# Mutating a nanobody against a Tc1-like transposase

The target is a Tc1-like transposase DDE domain-containing protein from Actinomycetes, possibly just one domain of it.

Target sequence: MNTRAWIVFLDESGVSLLPQIRRTYAPRGRTPLLRHRLNWKRASMAGALGYHSTDPERGARLCFHLKPGSYDTTALIKVLEQMKTFYRGEQVVLVWDGLSAHWSRAMRAWVAEQDWLTLERLPAYAPELNPVELLWSSLKKRELANLAGDHLADVADATEQGIHRINHNPQLPWSFLAHTGLTIHPAHPPNLRKDQ

Starting nanobody: QVQLQESGGGLVQPGGSLRLSCAASGFDNGIFSSYWVRQAPEKGLEWVSTIGSSGKTIYYKESVKGRFTVSRDNAKNTLYLQMNSLKPEDAAQYYCATSEFVIIGIELLYRGQGTQVTVSS

Predicted complex (target, then binder):
């Protein structure tokens, strides 16, 4: 019975780096370049919110990763390797959805060799049970709402502002969890049934 | 491999100035977010300042605000901390720290071996 694990929720979200310049009456009719710029200027975020199963006095934790393009299994394993360092000496139950990159053969093989990490799946029909969705909503409504930049560094700066805000409001990660209706029980993964 | 080398520390009198430098290498796409942290004897790591990847987002610990200035030169992958009006309580081992992504938890960032700042009369 492992009653001292961290329950860590992880999710990914896309960020468009490009406001459109393709107005219907463009001065020079430059329509074809918009698709190329969108493909080139897309980034993805990965966020992990951790809550200790038996000791809330340890505080919630946030790990946040940003990369150009999207995540595949290889990129997610690199994130988890950094998370291993972030949670060194700890046991982690990682809760994420059923996305194929999360449960691929390569991911399962890598996780099988990790003595600190256990995977749990969110139900397919209840994405709102992931408190990281509330983190995305908070960032997109505030720091990312006014983002005019078209580079990864602009997104990184905006998210650093959001992380700074969360550091000065350490109740925010707990409010994200509270909005899901989940409760964390010491010997078990979070209760994922909403109609109980 | 990510490598960070701090320099510029030394002994100064109260009210003096020092400029710390941090040379960074081994990043695929450069430095995303960078920090100055410090550790006094028998104390934990203490956050001093943050500078974002573009150099536009800057935060300071309240006790150093107005006295310290962080900057970066992305062409040289170098981070700077200009420290003015130094006080005895600023004496510490100073580290630059960075991450390829934004995280909470300064103890988990890549950092170098540090440079010592000593303030005494």
């Amino acid at each position: 019975m492992n009653t001292r694990a961290w329950i860590v929720f992880l999710d990914e979200s896309g960020v468009s780096l490009l406001p459109q310049i393709r107005r219907t009456y463009a001065p020079r009719g430059r329509t074809p370049l918009l698709r190329h710029r969108l493909n080139w200027k897309r980034a993805s975020m990965a966020g992990a919110l951790g809550y200790h199963s038996t000791d809330p006095e340890r505080g919630a934790r946030l790990c946040f990763h940003l990369k150009p393009g999207s995540y595949d299994t290889t990129a997610l394993i690199k994130v988890l390797e950094q998370m291993k360092t972030f949670y060194r000496g700890e046991q982690v139950v990682l809760v994420w959805d059923g996305l194929s990159a999360h449960w691929s053969r390569a991911m399962r093989a890598w996780v099988a060799e990790q003595d600190w990490l256990t995977l749990e799946r969110l139900p397919a029909y209840a994405p709102e049970l992931n408190p990281v969705e509330l983190l995305w909503s908070s960032l997109k409504k505030r720091e990312l709402a006014n983002l005019a930049g078209d580079h990864l560094a602009d997104v990184a700066d905006a998210t650093e502002q959001g992380i700074h805000r969360i550091n000065h409001n350490p109740q925010l990660p707990w409010s994200f969890l509270a909005h899901t209706g989940l409760t964390i029980h010491p010997a078990h993964p979070p209760n994922l049934r909403k109609d109980q | 491999q990510v490598q960070l080398q701090e320099s510029g520390g030394g002994l100064v009198q109260p009210g003096g100035s020092l400029r710390l430098s941090c040379a960074a290498s081994g990043f695929d796409n450069g430095i995303f977010s960078s920090y100055w942290v410090r550790q006094a004897p028998e104390k934990g790591l203490e956050w001093v300042s943050t500078i974002g990847s573009s150099g536009k987002t800057i935060y300071y610990k309240e006790s150093v605000k107005g006295r310290f200035t962080v900057s970066r030169d992305n062409a040289k992958n170098t981070l700077y901390l200009q420290m003015n009006s130094l006080k005895p309580e600023d004496a510490a081992q100073y580290y630059c720290a960075t991450s390829e992504f934004v995280i909470i938890g300064i103890e988990l960032l890549y950092r170098g071996q540090g440079t010592q700042v000593t303030v005494s009369s």

The site combines a target strand (R61 to L66) with helical surfaces spanning Q82 to F86 and L152 to N167. Numbering is sequential along each chain rather than by an antibody scheme. All structures and binding outcomes here are computed predictions, not measurements.

Each candidate is built on and compared with the baseline, the best design so far.

## 1. S53G

In CDR2, S53 rests against target A153 and makes a backbone hydrogen bond to target D157. Going by the prediction, my guess is that S53G weakens binding. No reliable pose emerges, though glycine may make the loop too flexible. The starting design remains the baseline.

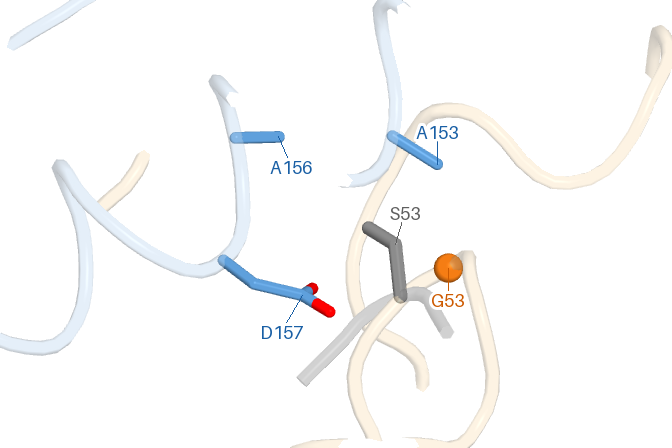
S53G near target A153, A156 and D157, with the old side chain in gray, the new in orange and target residues in blue. Only one of the repeated predictions is pictured each time, with dashes for its possible hydrogen bonds; a bond that most other predictions lack is treated as absent in the text.

## 2. I103T + I104W

In CDR3, I103 grazes target C63, F64 and I163, while I104 sits against target L62 and I163. For I103T + I104W, the model expects binding to fall. The placement is uncertain, but added polarity at 103 or bulk at 104 could suit this nonpolar patch poorly. Both isoleucines stay.

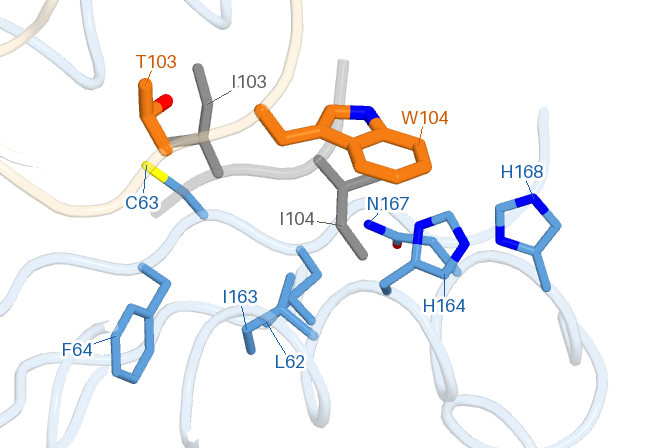
I103T + I104W near target L62, C63, F64 and I163.

## 3. F32V + Y59M

F32 in CDR1 touches target L152, and Y59 in CDR2 lies against target H164. F32V + Y59M is predicted to render the nanobody less potent at binding. There is no dependable structure to inspect, but losing either ring might cost packing surface. Neither mutation is kept.

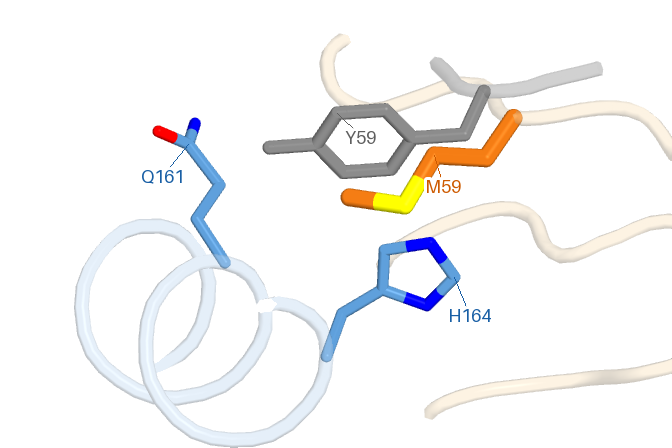
Y59M beside target Q161 and H164.

## 4. Y59L + E100W

This candidate replaces Y59, the partner of target H164, and CDR3's E100, which brushes target Q82. My guess from the model is that Y59L + E100W weakens binding, so the baseline stands. With the pose unresolved, I can't tell whether the lost tyrosine or the bulky tryptophan matters more.

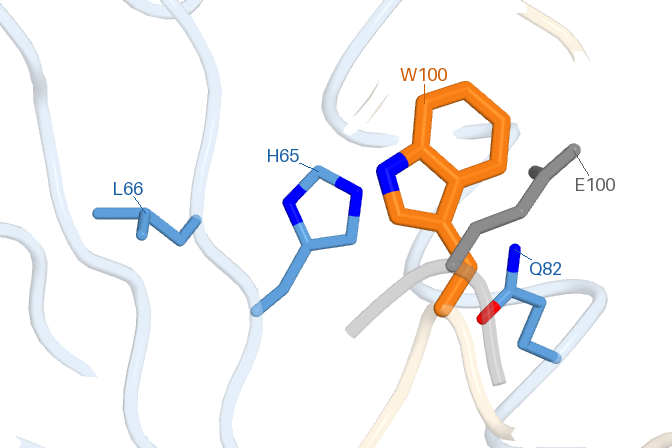
E100W laid onto the earlier design's pose, near target H65, L66 and Q82.

## 5. V102F + I103V

CDR3's V102 contacts target E160, and I103 lightly touches target C63, F64 and I163. For V102F + I103V, the model expects binding to fall, and it settles on no clear pose. Phenylalanine may fit badly beside the acidic glutamate, or valine may be too short at 103. The pair is dropped.

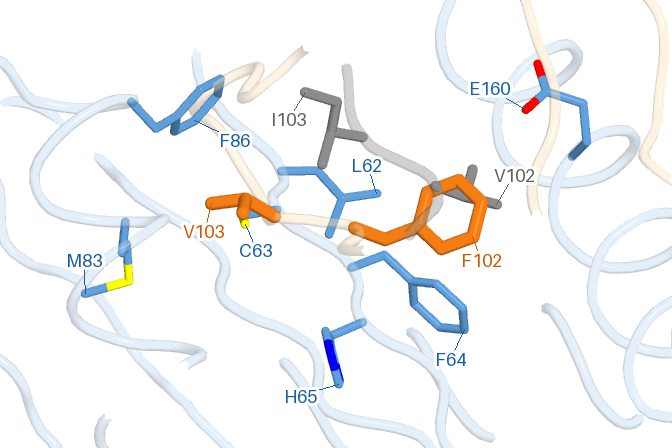
V102F + I103V laid onto the earlier design's pose, near target C63, F64, F86 and E160.

## 6. V102H

Here only V102, which leans on target E160, changes. V102H renders the nanobody a more potent binder in the prediction, and this becomes the baseline.

H102 pairs backbone to backbone with target F64, packs against target F64, E160 and I163, and hydrogen bonds to that glutamate. The pose shifts: I31 reaches target L66 and F101 gains target V79 and F86, while S53 and I104 lose their packing on target A153 and I163, respectively. Histidine probably suits this mixed surface because its ring can both pack and hydrogen bond.

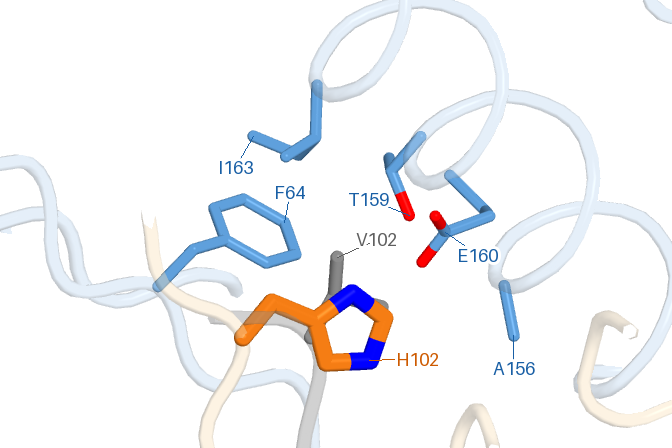
V102H among target F64, A156, T159, E160 and I163.

## 7. S54R + T57Y

In CDR2, S54 touches target A153 and hydrogen bonds to target D157 through both backbone and side chain. T57 contacts target D157 and Q161, hydrogen bonding to the latter. My guess, given the prediction, is that S54R + T57Y weakens binding sharply. No trustworthy pose results, but large side chains plausibly disrupt this close polar network. Both are discarded.

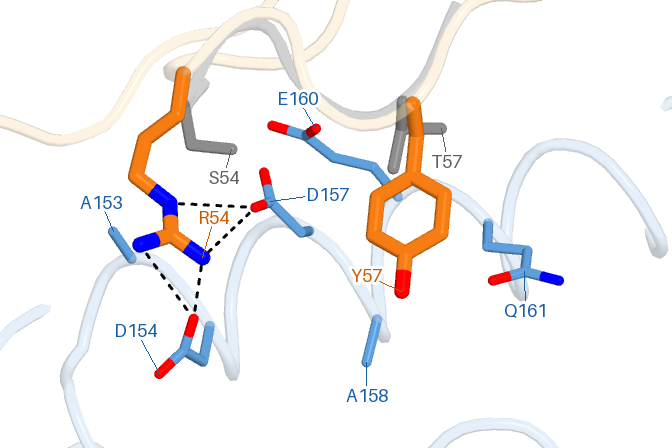
S54R + T57Y near target A153, D154, D157 and Q161.

## 8. I103W

I103 now sits against target C63 and F86. For I103W, the model expects binding to hold about steady.

Tryptophan keeps both partners and adds target Q82. Elsewhere, I31 loses target L66, F101 loses target F86 and L108 loses target R61. The gain and losses may cancel, and the baseline keeps isoleucine.

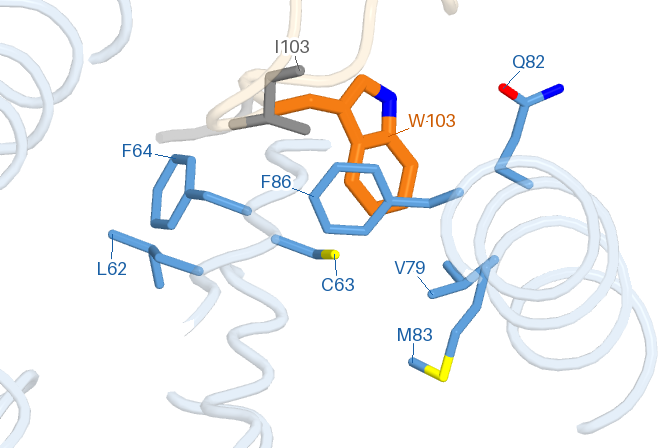
I103W near target C63, Q82 and F86.

## 9. S99R

S99 in CDR3 makes only glancing contact with target Q82. S99R is predicted to render the nanobody far less potent at binding, so serine stays. Without a reliable pose, I can only suggest that arginine crowds the base of the loop.

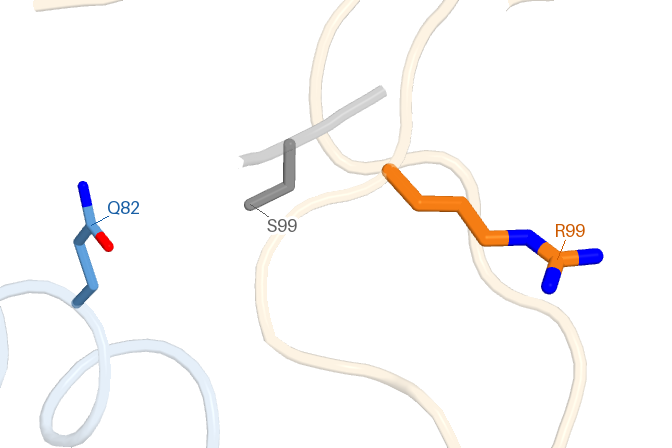
S99R beside target Q82.

## 10. F101R

CDR3's F101 nestles among target C63, H65, V79, Q82, M83 and F86. Following the model, my guess is that F101R greatly weakens binding. The complex is poorly defined, but burying a charge in this largely hydrophobic patch is likely costly. The baseline is unchanged.

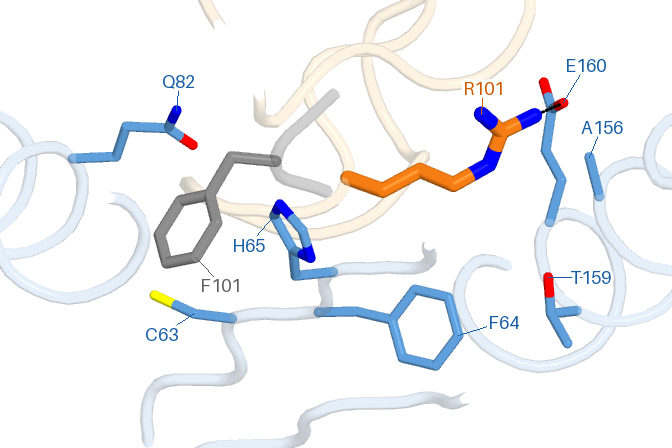
F101R with target C63, F64, H65, Q82 and E160.

## 11. S53A + F101L

S53 makes its backbone hydrogen bond to target D157, and F101 occupies the patch just described. For S53A + F101L, the model expects binding to rise, and both mutations join the baseline.

A53 keeps the backbone bond and restores packing against target A153. L101 retains target C63, H65, Q82 and M83 but not V79 or F86, and I31 loses target L66. Alanine may offer packing that glycine cannot, while leucine, unlike arginine, keeps 101 hydrophobic. Neither is tested alone, so the credit can't be assigned.

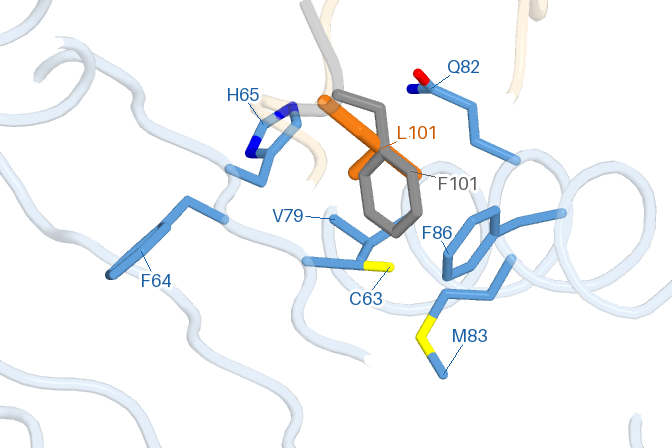
F101L among target C63, H65, Q82, M83 and F86.

## 12. S54V + L109H

S54 touches target A153 and hydrogen bonds to target D157, whereas CDR3's L109 has no consistent target contact. S54V + L109H renders the nanobody much less potent in modelled binding, and is set aside. No convincing pose appears. Valine lacks the hydroxyl that bonds to the aspartate, a plausible cause, though L109H could also disturb CDR3.

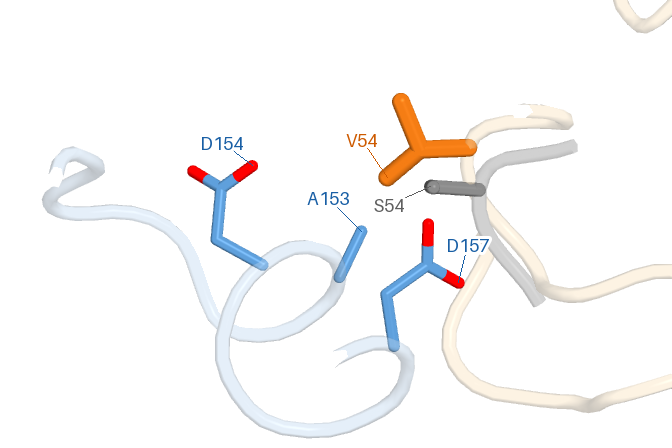
S54V near target A153, D154 and D157.

## 13. I31L + S34M

In CDR1, I31 touches target L152, while S34 has no regular partner on the target. My guess from the prediction is that I31L + S34M strengthens binding. Both are carried forward.

L31 covers target A153 as well as L152, and M34 still makes no steady contact. Leucine may fit the helix better, but methionine could equally help by supporting the loops from within.

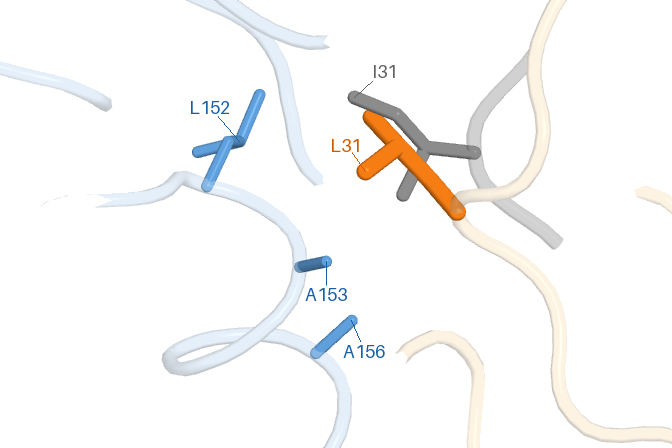
I31L beside target L152, A153 and A156.

## 14. G52S + I103T

G52 in CDR2 skims target D157, and I103 rests on target C63 and F86. For G52S + I103T, the model expects binding to fall, so neither is kept.

S52 hydrogen bonds to target D157. T103 bonds to the backbone of target L62 and keeps target F86, but loses target C63. D28 and L31 reach target P68, with L31 also meeting target K67. However, S33 and Y35 stop packing against target E160, and Y35 loses its hydrogen bond there. The new bonds apparently don't repay those losses.

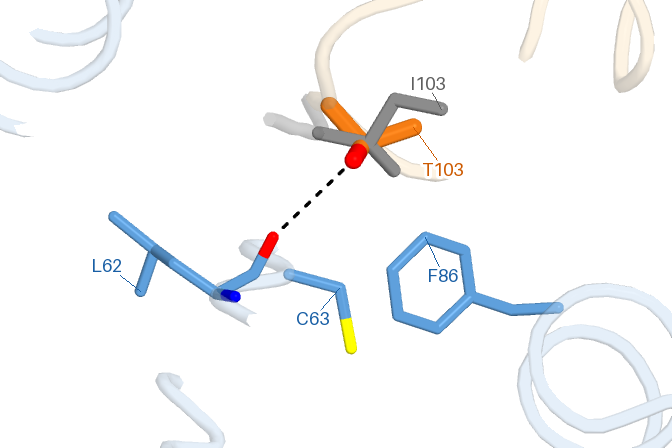
I103T near target L62, C63 and F86.

## 15. G30I

G30 in CDR1 has no persistent target contact. G30I is predicted to render the nanobody less potent at binding, and glycine stays.

Isoleucine finds no steady partner either. L31 gains target P68, but H102 loses target A156 and T159, and I104 loses target I166. Glycine may allow a CDR1 shape that helps CDR3 seat properly.

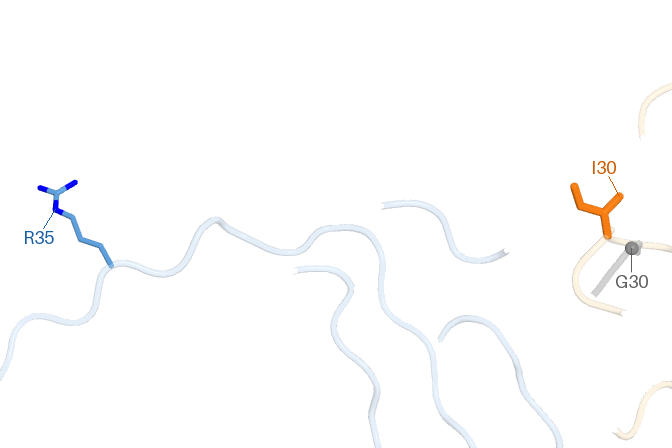
G30I with target R35.

## 16. T57Y + G105D

T57 packs against and hydrogen bonds to target D157 and Q161, while CDR3's G105 has no stable contact. My model-based guess is that T57Y + G105D weakens binding, leaving the baseline in place.

Y57 keeps the packing but loses the hydrogen bonds, and D105 only grazes target R61. Target E160 gains packing and a hydrogen bond from H102, but loses S33's packing and Y35's packing and bond. The broken CDR2 network is a likely cause, though G105D may contribute.

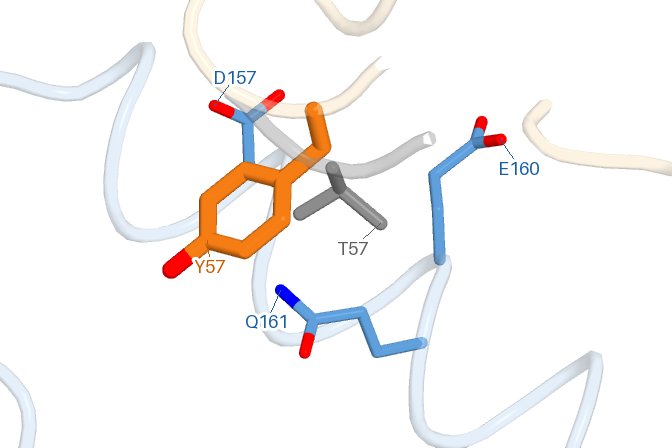
T57Y near target D157, E160 and Q161.

## What this target wants from a binder

The best design is candidate 13, carrying I31L + S34M + S53A + F101L + V102H. It is predicted to bind far better than the start, with moderate confidence in the modelled interface.

Final sequence: QVQLQESGGGLVQPGGSLRLSCAASGFDNGLFSMYWVRQAPEKGLEWVSTIGASGKTIYYKESVKGRFTVSRDNAKNTLYLQMNSLKPEDAAQYYCATSELHIIGIELLYRGQGTQVTVSS

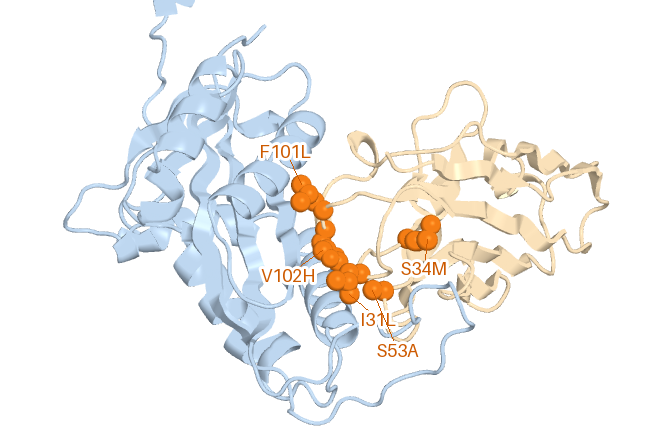
The final complex, with the target in pale blue, the nanobody in pale orange and side chains that differ from the start as orange spheres.

The predictions favor a CDR3 that pairs with the target strand, backbone to backbone, through H102 to target F64 and I104 to target L62. Histidine at 102 is the only improvement isolated by a single mutation. In the final design it packs against target F64, L66, A156 and T159, without its earlier bond to target E160. Around it, hydrophobic side chains are favored: L101 by target C63 and M83, I103 by target C63 and F86, and I104 by target I163 and I166.

Along the target helix, the predictions favor small hydroxyl residues at binder positions 54 and 57 for target D157 and Q161, plus hydrogen bonds from S33 and Y35 to target E160. Binder L31 and A53 supply nonpolar packing around target A153, and K56 forms a salt bridge with target D154.

They disfavor arginine at binder positions 99 and 101, glycine at 53 and isoleucine at 30. Replacing S54, T57 or Y59, or putting threonine at 103, also fares poorly, although that evidence comes only from paired mutations.